The target is the Spaetzle domain of Drosophila melanogaster protein spaetzle 3: ACESKIEIVTPYWASNSAGKIRAIVNTQHFEQAIHQEVCSNTQTPRCEGECGCEQKYKWHRLLAYDPDNDCKGIFMDWFLFPSCCVCRC

The starting design is a 76-residue minibinder: GRIVRIEFLRVAREGNYVNFYARMTFADGRELTVLFQYPPPDRVFELLKRKDPENAAVYEALKRELKRRYEAFLRQ

Modelled complex:
Amino acid sequence: ACESKIEIVTPYWASNSAGKIRAIVNTQHFEQAIHQEVCSNTQTPRCEGECGCEQKYKWHRLLAYDPDNDCKGIFMDWFLFPSCCVCRC
Amino acid sequence: GRIVRIEFLRVAREGNYVNFYARMTFADGRELTVLFQYPPPDRVFELLKRKDPENAAVYEALKRELKRRYEAFLRQ
């Protein structure tokens, strides 16, 4: 119903579930890419009128640093990224 | 690796944040699609420079460029 584009994205930093910005672990030997699916259009022939294409999100668990205190080391955190595109009326 | 180019692709608003997507090219020809969220924590650039000093000048330029692009985004 709604078209989407799949992207492989390497976030350098992002907001976690609590709205706190974290630096994401990415080194020459270890990169954390996520697969995201982004709505291509706000409407399509099969999703029009009073309906529209709605971006959905899912949680990704990534290794992260506290950007203000990196001596605390690496920890896992939860981040929201686009996951699919659905028609909603 | 040494970063030789950052090419901005698109911008998307996500609540209180703005997501900048860019293509990052390294000296060996490798490319990544990367995400920089605005506003960044002020210390994140110091962190990047400490962890990756080879690219310190790139991270300073990136800090300035993100601010400029964010301000332009707000004027639209």

The binder's third strand pairs with the target's backbone at Thr10 and Tyr12, and hydrophobic side chains gather around target Tyr12 and Trp13. The site also includes the acidic target residues Glu7, Glu31 and Asp70. All structures and binding outcomes here are computed predictions, not measurements. Each step mutates the best design so far, called the parent sequence.

## Step 1: p.Leu32Lys

Binder Leu32, on the third strand, rests against target Glu31. With lysine, predicted affinity rises, and this becomes the parent sequence. Lys32 forms a salt bridge with Glu31 and a hydrogen bond to target Asn26, so it probably suits this polar patch better.

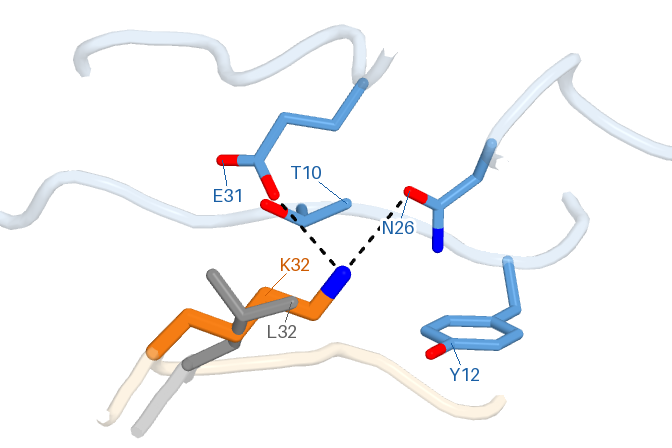
Mutation p.Leu32Lys, with the old side chain gray, the new one orange, and target Asn26 and Glu31 blue. Each close-up shows one of several predicted models, with close polar atoms joined by dashes; the discussion ignores those that don't recur across predictions.

## Step 2: p.Lys32His, p.Pro40Tyr, p.Glu54Leu

Binder Lys32 engages target Asn26 and Glu31. In the binder's loops, Pro40 touches target Trp13, while Glu54 has no steady partner. The variant is a poorer predicted binder and is dropped. Tyr40 adds contact with target Ile21, but His32 loses the salt bridge and the Asn26 bond, a plausible cause that is not isolated here.

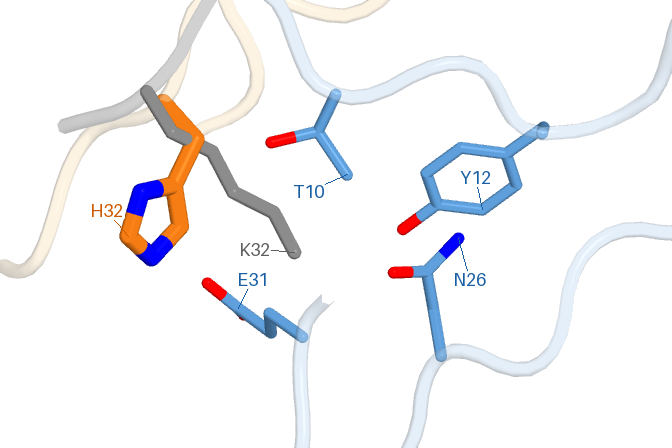
Mutation p.Lys32His near target Asn26 and Glu31.

## Step 3: p.Gln37Thr, p.Glu54Leu

Binder Gln37, on the third strand, hydrogen-bonds to target Trp13 and Ser15; binder Glu54 lies outside the interface. Predicted affinity is essentially unchanged, so the parent sequence stays. Thr37 loses the Ser15 bonds but engages Trp13 further, perhaps an even trade.

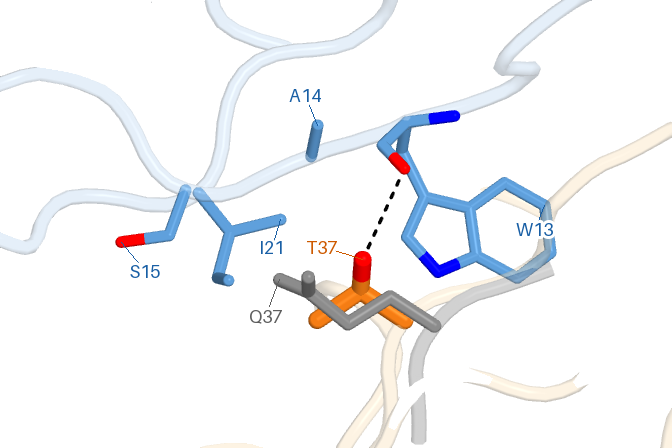
Mutation p.Gln37Thr near target Trp13 and Ser15.

## Step 4: p.Pro41Phe, p.Asp42Arg

Binder Pro41, just before the first helix, touches target Trp13, Ile21 and Pro67, and its neighbor Asp42 grazes target Asp68. Predicted affinity falls, and neither mutation is kept. Phe41 exchanges Trp13 for Asp68, while Arg42 finds no lasting partner. Losing proline's rigidity may also matter.

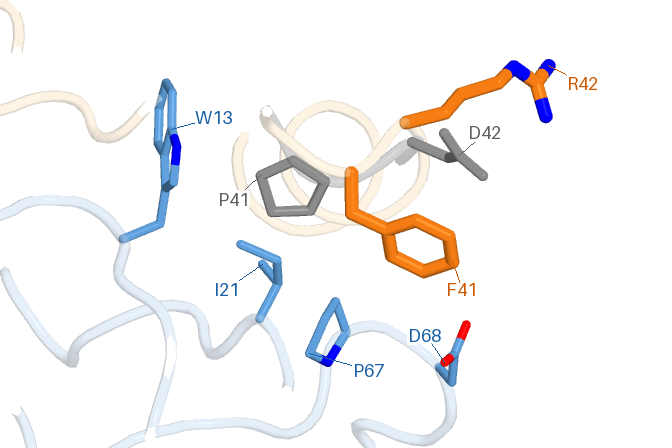
Mutations p.Pro41Phe and p.Asp42Arg near target Trp13, Pro67 and Asp68.

## Step 5: p.Tyr21Ile

On the second strand, binder Tyr21 lies against target Val9 and hydrogen-bonds to target Gln36. The mutant is expected to be a weaker binder and is discarded. Isoleucine scarcely reaches either residue, suggesting that tyrosine's length or hydroxyl is useful.

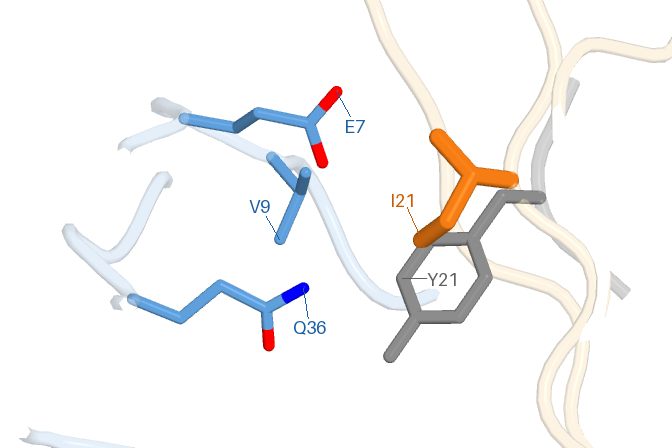
Mutation p.Tyr21Ile near target Val9 and Gln36.

## Step 6: p.Arg10His

Binder Arg10, on the first strand, forms a salt bridge with target Glu7. Histidine gives a poorer predicted binder, so arginine stays. His10 still hydrogen-bonds to Glu7 but, being mostly neutral, probably attracts it less.

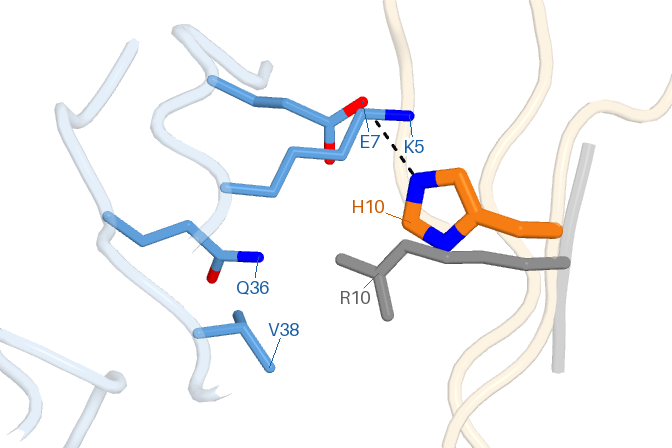
Mutation p.Arg10His near target Lys5 and Glu7.

## Step 7: p.Thr33Ser, p.Leu35Val

Both binder residues pair with the target's backbone, and Leu35 also touches target Pro11 and Phe81. Predicted affinity rises, and both mutations enter the parent sequence. The pairing persists, Ser33 meets target Val9, Val35 leaves Phe81, and binder Lys32 gains a hydrogen bond to target Tyr12. Smaller side chains may let the strands settle together, though neither mutation can be credited alone.

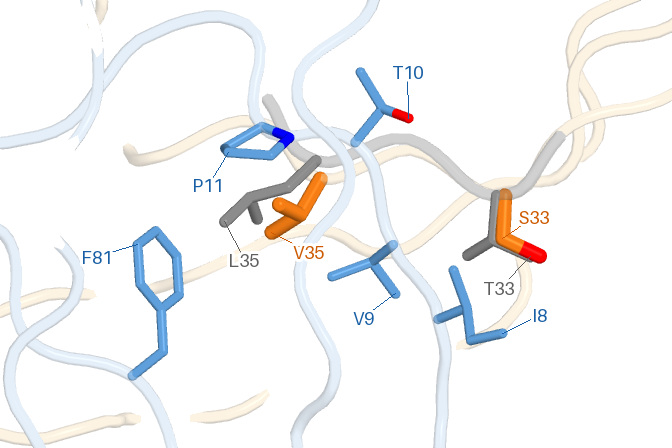
Mutations p.Thr33Ser and p.Leu35Val near target Val9, Pro11 and Phe81.

## Step 8: p.Ala57Glu

Binder Ala57, in the second helix, makes no sustained target contact. Predicted affinity holds steady, and alanine is retained. Glu57 also lacks a partner, which likely explains the indifference.

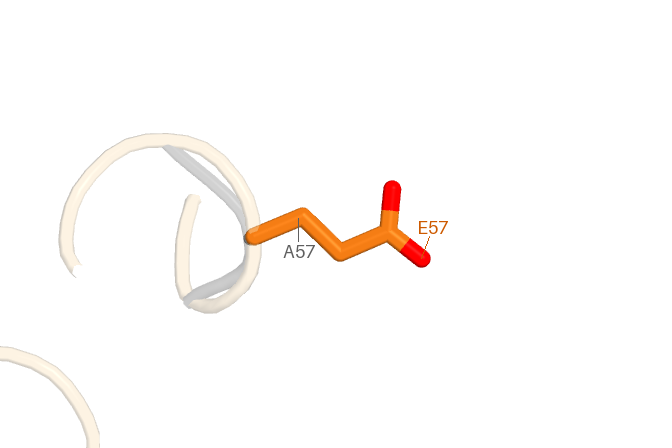
Mutation p.Ala57Glu, with no target residue close enough to draw.

## Step 9: p.Lys32Val

Binder Lys32 now bonds with target Tyr12, Asn26 and Glu31. Predicted affinity falls sharply, so lysine stays. Val32 merely rests against Glu31, supporting the inference that this position benefits from reach and positive charge.

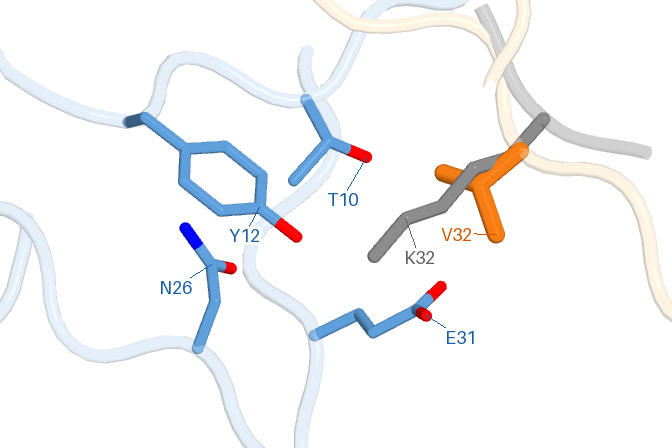
Mutation p.Lys32Val near target Tyr12, Asn26 and Glu31.

## Step 10: p.Val35Ile, p.Gln37Asp, p.Leu66Tyr

Binder Val35 touches target Pro11, Gln37 bonds to target Trp13 and Ser15, and Leu66 reaches Trp13 from the second helix. The result is a much poorer predicted binder and is set aside. Ile35 shifts to target Val9 and Phe81, while Asp37 and Tyr66 keep their predecessors' partners. These contacts do not explain so large a loss, although partly burying aspartate's charge could contribute.

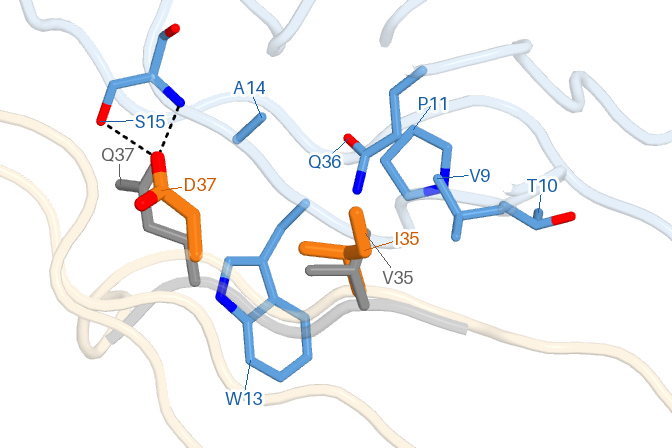
Mutations p.Val35Ile and p.Gln37Asp near target Val9, Pro11, Trp13 and Ser15.

## Step 11: p.Glu14His, p.Ser33Thr, p.Tyr38Gly

Binder Glu14, on the first strand, touches target Tyr57 and Pro82. Binder Ser33 meets target Val9 and Thr10, while Tyr38, in a binder loop, has no steady partner. Predicted affinity rises slightly, and all three mutations are carried forward. His14 hydrogen-bonds to Tyr57, the Gly38 backbone bonds to target Trp13, and Thr33 keeps serine's contacts. Either new bond might help, as might binder Val35 now reaching target Phe81.

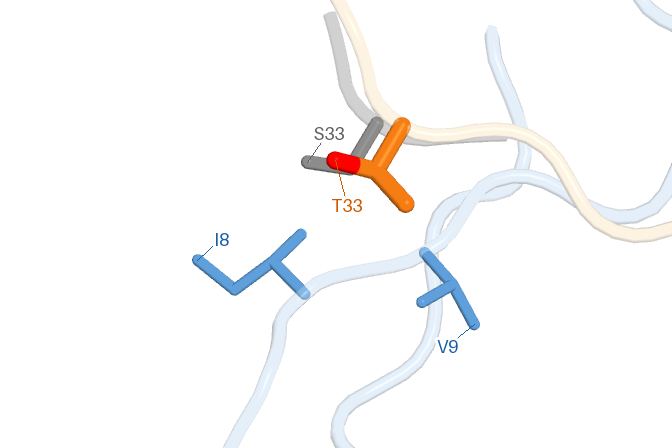
Mutation p.Ser33Thr near target Ile8 and Val9.

## Step 12: p.His14Val, p.Gln37Thr, p.Arg43Glu

Binder His14 bonds to target Tyr57, and Gln37 to the target backbone at Trp13, Ser15 and Leu80. Arg43, in the binder's first helix, pairs with target Asp68. This combination is expected to be a far weaker binder and is dropped. Of those bonds, only one to Trp13 remains, and Glu43 faces a like charge. Since Thr37 is tolerated in step 3, the losses may act together.

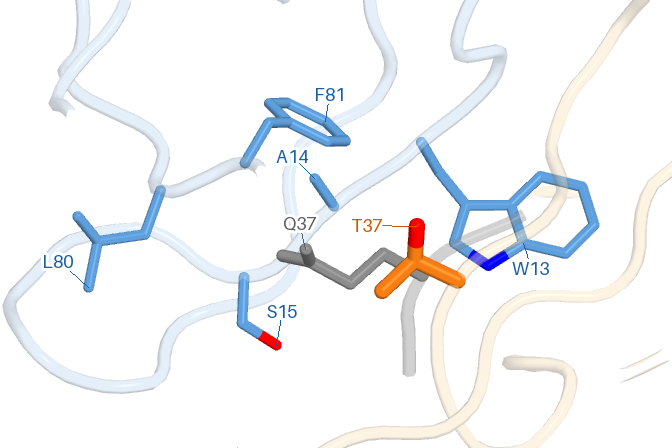
Mutation p.Gln37Thr near target Trp13, Ser15 and Leu80.

## Step 13: p.Arg5Glu, p.Tyr21Phe, p.Val35Leu

Arg5, on the binder's first strand, has no regular partner. Binder Tyr21 bonds to target Gln36, and Val35 touches target Val9, Pro11 and Phe81. Predicted affinity falls, leaving the parent sequence in place. Glu5 remains unengaged and Leu35 keeps valine's contacts, so the Gln36 bond lost with the tyrosine hydroxyl is a likely, though unproven, cause.

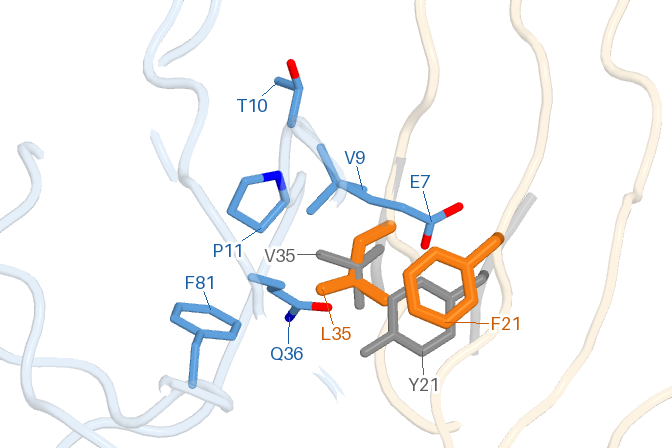
Mutations p.Tyr21Phe and p.Val35Leu near target Val9, Gln36 and Phe81.

## Step 14: p.Val35Arg, p.Arg43Glu

Binder Val35 sits among target Val9, Pro11 and Phe81, while binder Arg43 pairs with target Asp68. There is little change in predicted affinity, and neither mutation is adopted. Arg35 preserves the strand pairing and Phe81 contact, while Glu43 loses the salt bridge. That bridge seems dispensable, unless the mutations offset each other.

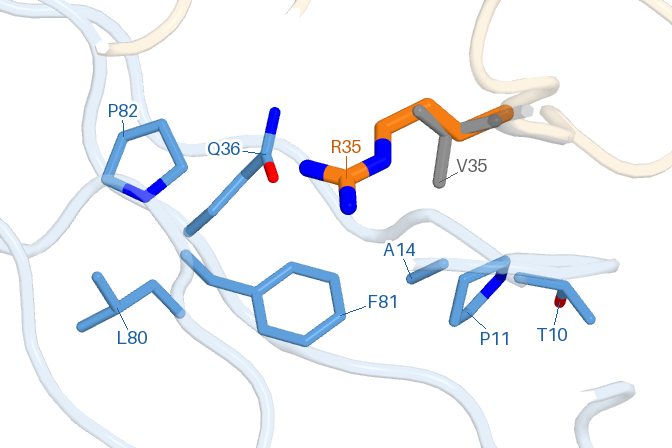
Mutation p.Val35Arg near target Pro11 and Phe81.

## Step 15: p.Lys51Tyr

In the first helix, binder Lys51 touches target Tyr65 and forms a salt bridge with target Asp70. The mutant is a comparable predicted binder, and lysine stays. Tyr51 hydrogen-bonds to Asp70, which may compensate for the lost bridge.

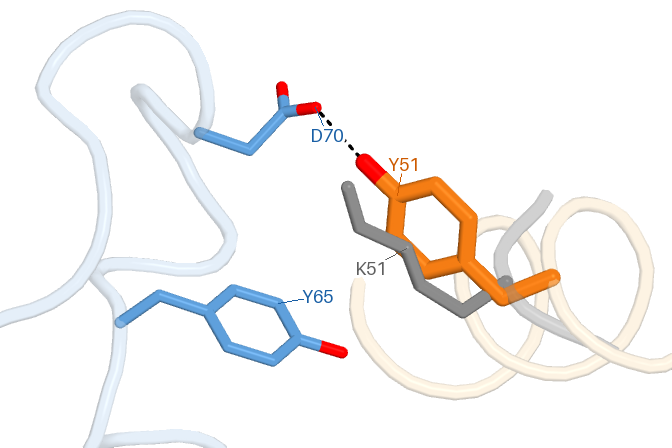
Mutation p.Lys51Tyr near target Tyr65 and Asp70.

## The resulting design

The best design comes from step 11 and is a far better predicted binder than the start. It carries p.Glu14His, p.Leu32Lys, p.Leu35Val and p.Tyr38Gly: GRIVRIEFLRVARHGNYVNFYARMTFADGREKTVVFQGPPPDRVFELLKRKDPENAAVYEALKRELKRRYEAFLRQ

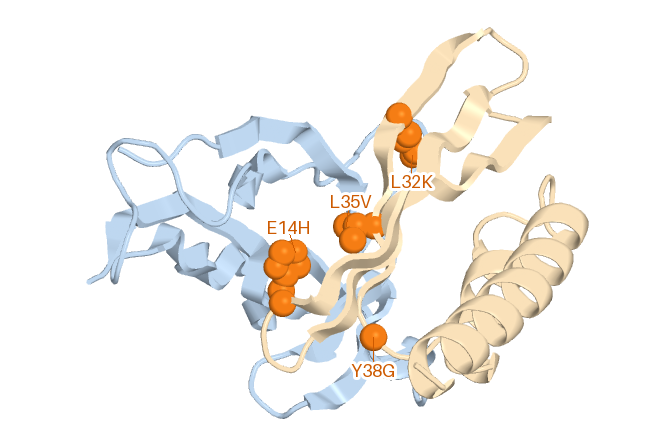
The final complex, with the target pale blue, the binder pale orange, and side chains that differ from the start as orange spheres.

The predictions favor a binder whose residues 33 to 37 pair with the target's backbone from Thr10 to Trp13. Hydrophobic binder residues, including Val34, Phe36 and Phe45, cover target Tyr12 and Trp13, although these three are never varied.

Single mutations give the clearest preferences: lysine at binder position 32 facing target Glu31, arginine at 10 facing target Glu7, and tyrosine at 21 reaching target Val9 and Gln36. Binder His14, Val35, Gln37 and Gly38 have support only from combined mutations, while positions 51 and 57 tolerate the replacements tried.

The predictions disfavor shorter, neutral residues at 10 and 32, and loss of the tyrosine at 21. Less certainly, they argue against aspartate at 37 and a bulky replacement for Pro41.